# Reading a nanobody interface on the protease inhibitor Inh

The starting design was a nanobody modelled against the protease inhibitor Inh from Sphingomonas. All structures and binding outcomes here were computed predictions, not experimental measurements.

Target sequence: MMRARVMAIASVTAILAVQAATGQSGADVTAFAGHWQVAGVAVGDGGVQALADNDPSFMGKRLTFSRARLAWDRPQATHDACSNPQFMRVDKPAPAELRAQLRKLGMPRPTTFAIKCRSGNWGPADNPVVFRGAGGVLALPWYDGGMLKLVRR

Starting nanobody: QGQLVESGGGLVQPGGSLRLSCADAGDKFSLSTLAWYRQAPGKERELVARIRYAGSTYYADFVKGRFTISRDNAKSTLYLQMNSLKPEDTAMYYCARRTPATLYEPSYSYWGQGTRVTVSA

The predicted pose of the binder on its target:
């Protein structure tokens, strides 16, 4: 509390300014909270063939996102769960392979959010992300080169 | 990233059997989709079979009913059991793994050196 309490009085503005400067990191979890269902799967081109578009192994599967957790409603082989997720807007454009998958899903201009888990893993990447498109649909890069389109239930 | 090493190829008579193995020293083997491909002389490399991390499989039409793909995650090893072999199955057989695309890196495919299968009388 020494730095934070000392800075709270004289640097309330500086603490608030730091918080305001990172305000885009404060995408409210409620924007992502809810019950989601996989409504599309897009695969990347080339290389080892891992999934098909709209692969039945993912279509219709359900996820629940909350302030406490991101998880699949039924266990998956990878056991992914993200505790206490934070969503931070990232202005980096998606690379070409991911843009191609997003276009297949009807999401050519999404907003990108980095996901930081307090604990646990969320997908194959060390730095997981989610894409948010028009109408509040989400796209989630996942294992086997799949991009999963999520719609609210 | 690991090195994929195939073994188990050889010369076999038509109707015979071989079991190919692919060892992977890389991390996240249990989380990867793995595949067998083959390349006959003068032809392009073609998918033979794949197995997803969750165990579901796909086989090319030309091998259905004769080959079985499997994995042993504890040993980080991929297998292809090949039965009822035909001269047309003569090829170099490769195991392969694909990494996911991320915000920072494209996907990459990793290939072994291959193991030769020859089916002849």
């Amino acid at each position: 509390m020494m730095r934070a309490r000392v800075m709270a009085i004289a640097s309330v503005t500086a603490i608030l300014a730091v918080q305001a400067a990172t305000g885009q990191s404060g995408a409210d979890v409620t924007a992502f909270a809810g019950h989601w269902q996989v409504a599309g799967v897009a695969v990347g081109d080339g290389g080892v063939q891992a999934l098909a578009d709209n692969d039945p192994s993912f279509m219709g599967k359900r996820l629940t996102f909350s302030r406490a957790r991101l998880a699949w409603d039924r266990p998956q082989a990878t056991h992914d769960a993200c505790s206490n997720p934070q969503f931070m807007r990232v202005d980096k454009p998606a690379p070409a392979e991911l843009r191609a998958q997003l276009r297949k899903l009807g999401m050519p201009r999404p907003t990108t959010f980095a996901i930081k888990c307090r604990s646990g893993n969320w997908g194959p990447a060390d730095n997981p992300v989610v894409f948010r498109g028009a109408g509040g649909v989400l796209a989630l890069p996942w294992y086997d080169g799949g991009m999963l389109k999520l719609v609210r239930r | 990233q690991g090195q994929l090493v195939e073994s188990g190829g050889g010369l076999v008579q038509p109707g015979g059997s071989l079991r190919l193995s692919c060892a992977d020293a890389g991390d996240k083997f249990s989380l990867s989709t793995l595949a067998w491909y083959r390349q006959a002389p003068g032809k392009e490399r073609e998918l033979v079979a794949r197995i997803r991390y969750a165990g579901s499989t796909y086989y090319a039409d030309f091998v259905k009913g004769r080959f079985t793909i499997s994995r042993d995650n504890a040993k980080s090893t991929l297998y292809l059991q090949m039965n009822s072999l035909k001269p047309e199955d003569t090829a170099m057989y490769y195991c392969a793994r694909r990494t996911p695309a991320t915000l920072y890196e494209p996907s990459y495919s990793y290939w072994g050196q291959g193991t030769r299968v020859t089916v002849s009388a």

Numbering runs sequentially along each chain and follows no antibody scheme. The nanobody's CDR3 stretched from target V48 and E97, held by its R98, to target K92, T112 and V129, met by its L103. In CDR1, T33 hydrogen-bonded to target D144, while CDR2 lay against target A50, L51, T78 and Y143. Framework residues Y37 and W111 also touched target V48.

## L103→F

The first design put phenylalanine in place of the CDR3 leucine resting against target K92, T112 and V129. The modelled interface improved, and this became the current lead.

The ring kept those neighbors and also reached target V90, P93, A94, P95 and F131. It probably filled this largely nonpolar patch more completely, outweighing losses elsewhere, including the salt bridge from binder R52 to target D144.

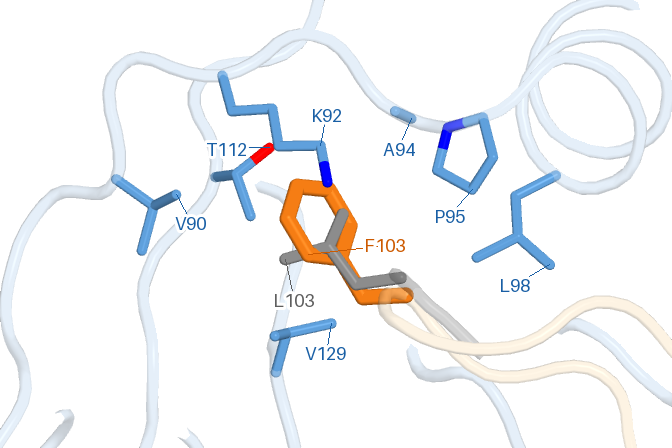
L103→F beside target V90, K92, A94, P95, L98, T112 and V129, with the old side chain gray, the new one orange and target residues blue. Only one of the repeated predictions is pictured each time, with dashes for its possible hydrogen bonds; the text counts only contacts that most of the models share.

## R98→W

Tryptophan replaced R98 in CDR3, which had touched target V48, hydrogen-bonded to the backbone of D45, G46 and V48, and formed a salt bridge with E97. The mutation was computed to be unfavorable.

W98 lay against target G46, V48 and G145 without any of those polar bonds. A neutral ring was apparently a poor substitute for a charged group that can address several backbone carbonyls at once.

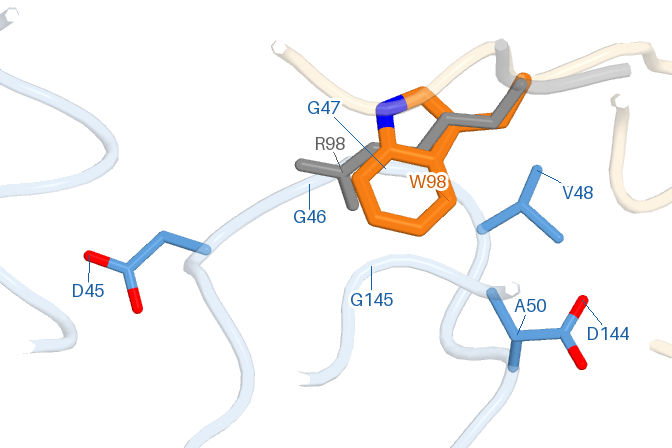
R98→W with the target's D45–V48 loop, A50, D144 and G145.

## Y53→F + P100→W

This design changed both Y53 in CDR2, which touched target T78 and Y143 and made a backbone hydrogen bond to D144, and P100 in CDR3, which sat against target P124. It ranked worse than the current lead.

F53 stayed in contact with its partners but lost the hydrogen bond, while W100 left target P124 for A50, D144 and G145. Either change could have been costly, and this pair alone could not separate them.

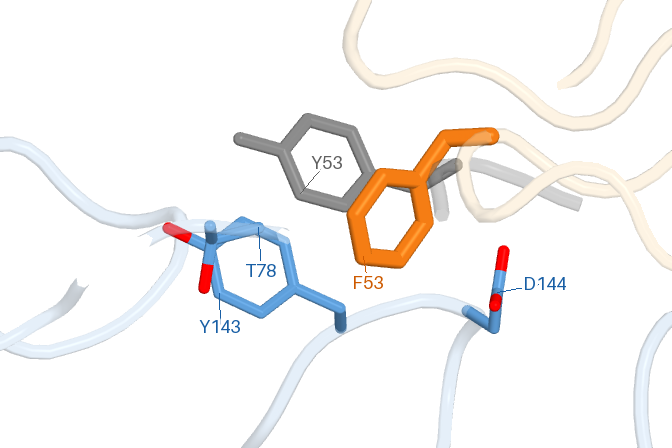
The Y53→F part of the pair, with target T78, Y143 and D144.

## Y53→F

Here the only change was removal of the hydroxyl from binder Y53, next to target T78, Y143 and D144. The calculation disfavored it.

The ring still met target T78 and Y143, but the backbone hydrogen bond to D144 again disappeared. Since that bond did not use the hydroxyl, the effect may have come through a shift in the loop. This mutation was a liability even without P100→W.

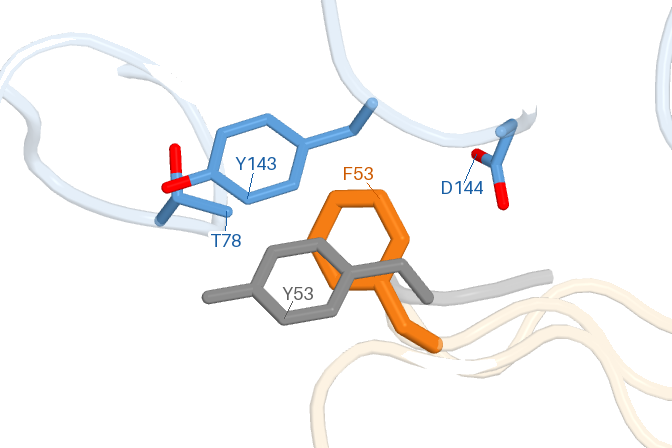
Y53→F alone, with target T78, Y143 and D144.

## T102→V

In CDR3, T102 touched target A125, and valine exchanged its hydroxyl for a methyl group. The design ranked far worse.

The nanobody could no longer be placed reliably on the target, leaving no new contacts to interpret. Because the two side chains are nearly the same size, the hydroxyl may have mattered, perhaps by supporting the loop's shape.

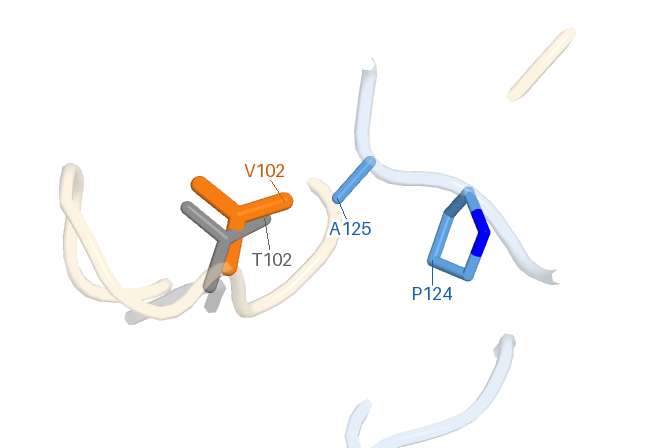
T102→V near target P124 and A125.

## A101→V

Valine was next tried at binder A101, a small CDR3 residue lying against target E97. This was predicted to impair binding.

V101 instead touched target L98, P141, G145 and G146 and formed a hydrogen bond with W142, backbone to backbone. Meanwhile, binder R50 lost its packing against target Q49, and binder R52 against target A50 and L51. The added bulk may have bought local contacts at the expense of CDR2's fit.

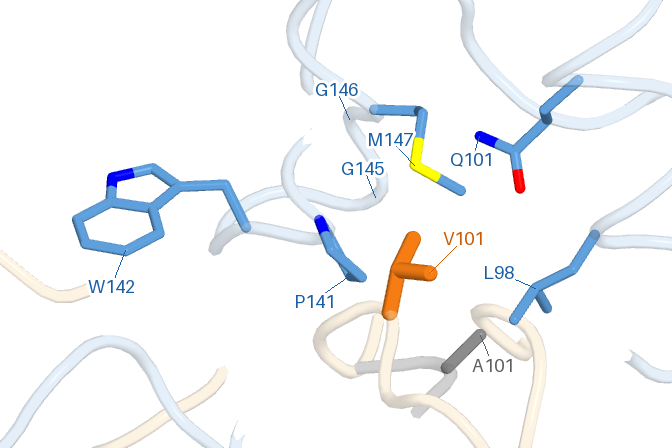
A101→V among target L98, P141, W142, G145 and G146.

## F103→W + Y104→L

Two adjacent CDR3 residues changed together: F103, seated in the patch around target V90, P95 and V129, and Y104, which touched target N127. The pair was strongly disfavored by the calculation.

No dependable model of the complex emerged. Tryptophan might have been too large for the patch, or leucine ill suited to the polar asparagine, but neither mutation was tested alone.

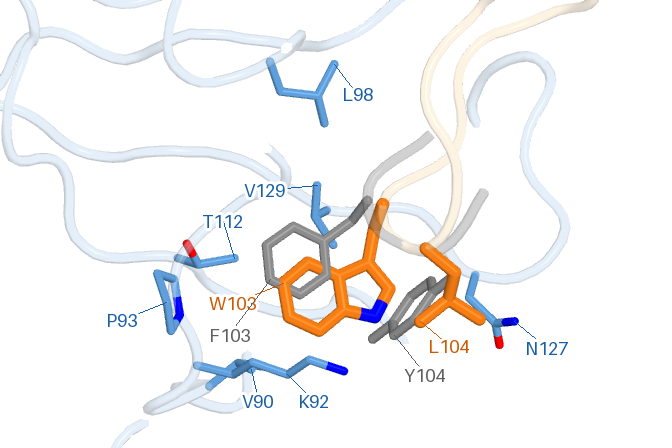
F103→W + Y104→L with target V90, K92, P93, L98, T112, N127 and V129.

## Y53→H

Histidine took the place of binder Y53, the residue contacting target T78 and Y143 and bonding through its backbone to D144. The modelled interface improved greatly, giving a new lead that carried L103→F + Y53→H.

H53 made the same contacts as tyrosine. Elsewhere, binder F103 gained target L98 and the CDR2 arginines lost some packing, which hardly explained so large a gain. A compact, polar ring may simply have suited this site better.

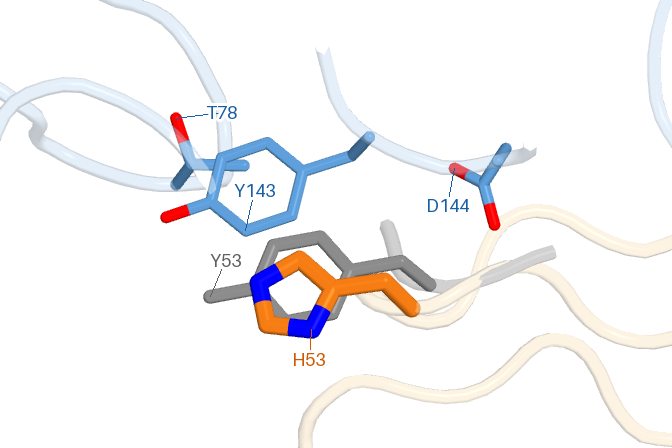
Y53→H beside target T78, Y143 and D144.

## R98→Y

Binder R98, still bonded to the target's D45–V48 backbone and to E97, was changed to tyrosine. The result was computed to be highly unfavorable.

Y98 retained only the contact with target V48, and binder P100 lost touch with target P124. As with tryptophan, the likely cost was the missing hydrogen bonds and salt bridge.

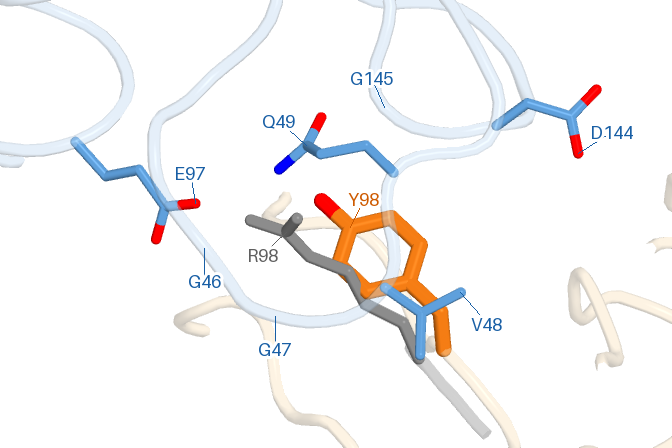
R98→Y with target G46–Q49, E97, D144 and G145.

## R50→L + Y104→E

In CDR2, R50 touched target A50 and hydrogen-bonded to the backbone of Q49 and A50; in CDR3, Y104 rested on target N127. Changing them to leucine and glutamate was predicted to improve binding, and both mutations joined the current lead.

L50 kept the contact with target A50, E104 added a hydrogen bond to target N127, and binder A35 reached target V48. Binder R52, however, lost its interactions with target L51, D55 and S57. The new bond and packing plausibly compensated, though the credit belonged to the pair.

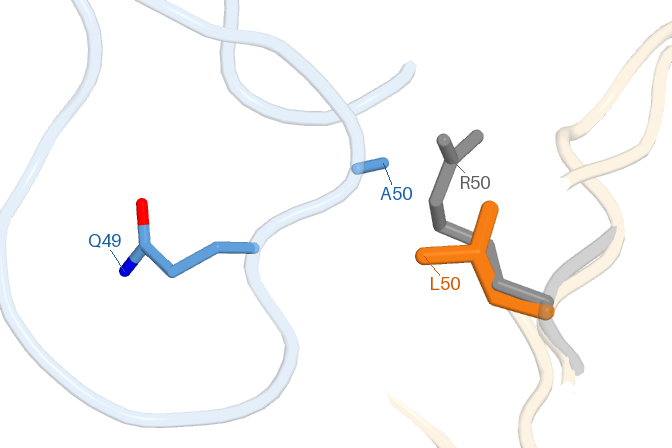
The R50→L part of the pair, with target Q49 and A50.

## H53→R

Arginine replaced binder H53 at its site against target T78, Y143 and D144. The modelled interface deteriorated sharply.

R53 preserved the local contacts, including the backbone hydrogen bond, but binder T33 lost target V48 and binder A54 lost target A77. The long, charged side chain may have disturbed how the neighboring loops sat.

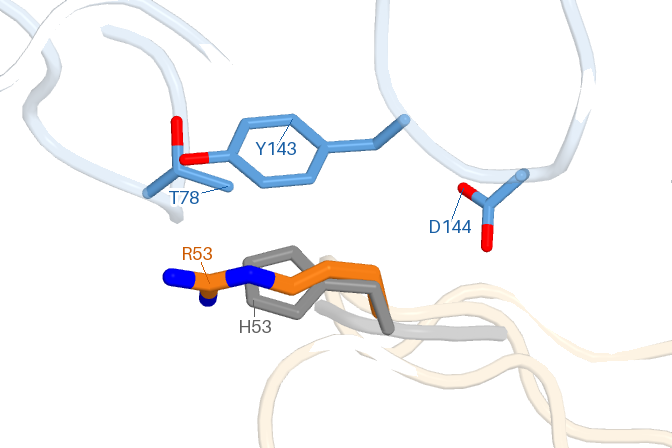
H53→R beside target T78, Y143 and D144.

## R98→L

This design substituted leucine for binder R98, the link between the target's D45–V48 loop and E97. It ranked worse than the current lead.

L98 touched only target V48. Binder T33 and A35 drew away from that valine, and binder L50 from target A50. An aliphatic side chain had now fallen short like the aromatic ones, again suggesting that arginine's polar bonds were what counted.

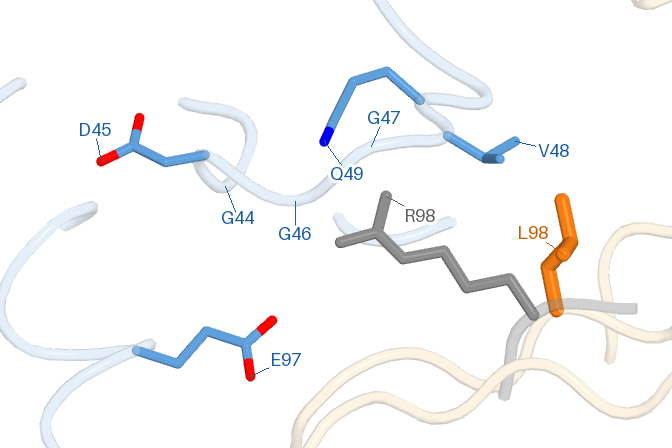
R98→L with the target's G44–Q49 loop and E97.

## T102→K

Lysine was placed at binder position 102, where threonine touched target A125. This was predicted to impair binding severely.

K102 still met target A125, and binder S109 gained a hydrogen bond to the backbone of target V48. However, binder T33 and A35 lost that valine, and binder A54 lost target A77. Together with T102→V, this suggested a need for a side chain both small and polar.

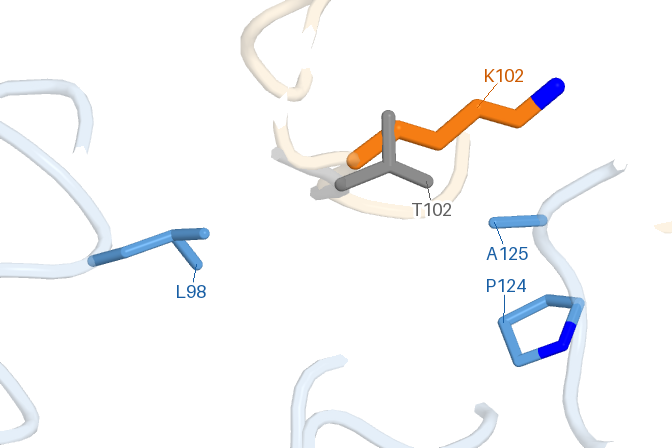
T102→K near target L98, P124 and A125.

## E104→D

Binder E104, which both touched and hydrogen-bonded to target N127, was shortened to aspartate. The ranking was essentially unchanged, so the current lead kept glutamate.

D104 held the hydrogen bond but gave up the packing, while binder R98 picked up target G47. Either acid seemed able to serve the asparagine.

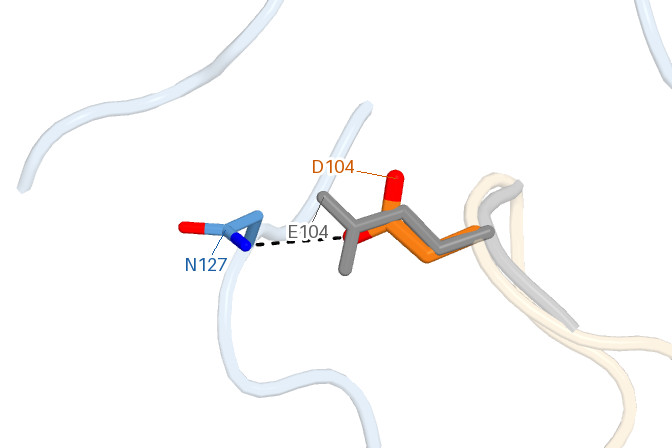
E104→D next to target N127.

## L31→M + H53→L

Methionine replaced L31 in CDR1, which only grazed target P124 and Y143, while leucine replaced binder H53 beside target T78, Y143 and D144. The design ranked far worse.

M31 settled against target P124, and L53 kept histidine's contacts. Binder W111 gained target V48, but binder T33 and A35 lost it, and binder A54 lost target A77. The resemblance to H53→R cast suspicion on position 53, although neither mutation was isolated.

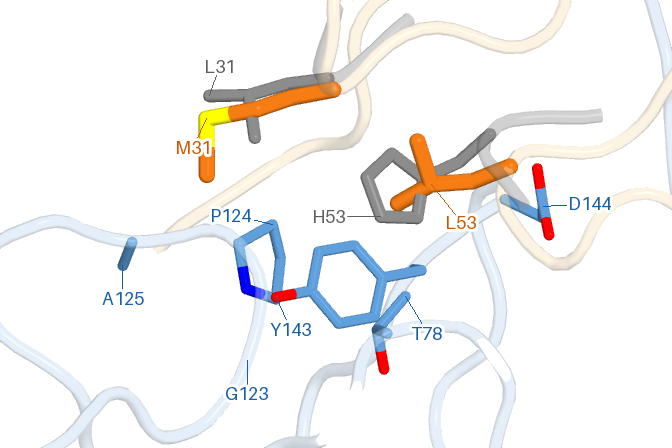
L31→M + H53→L with target T78, G123, P124, A125, Y143 and D144.

## The resulting design

The best design overall carried R50→L + Y53→H + L103→F + Y104→E. It ranked far better than the start, and its interface was predicted with confidence.

Final nanobody: QGQLVESGGGLVQPGGSLRLSCADAGDKFSLSTLAWYRQAPGKERELVALIRHAGSTYYADFVKGRFTISRDNAKSTLYLQMNSLKPEDTAMYYCARRTPATFEEPSYSYWGQGTRVTVSA

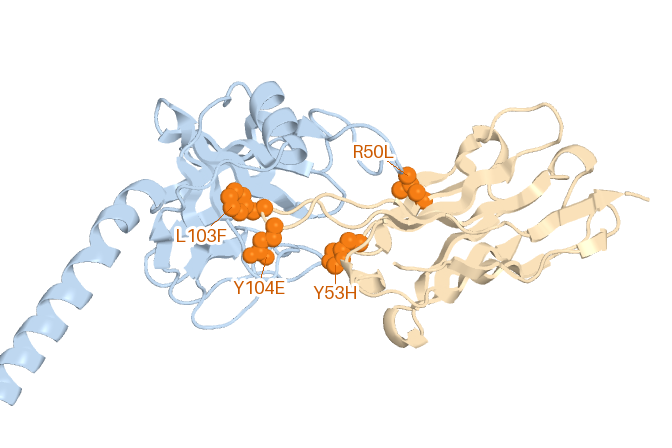
The whole final complex, with the target pale blue, the binder pale orange and the mutated side chains as orange spheres.

## What this target wants from a binder

The predictions favored a CDR3 with two different anchors: arginine at 98 to link the target's D45–V48 backbone with E97, and phenylalanine at 103 to fill the patch around target V90, P95, V129 and F131. Between them, they preferred alanine at 101 and threonine at 102. At 104, either acid could hydrogen-bond to target N127.

In CDR2, histidine was the best residue tried at 53, against target T78 and Y143. Leucine at 50 was favored in combination with glutamate at 104.

The calculations argued against aromatic or aliphatic replacements for binder R98, valine at 101, valine or lysine at 102, and phenylalanine or arginine at 53. Tryptophan at 100 or 103, leucine at 53 or 104, and methionine at 31 appeared only in disfavored pairs, so their individual effects remained uncertain.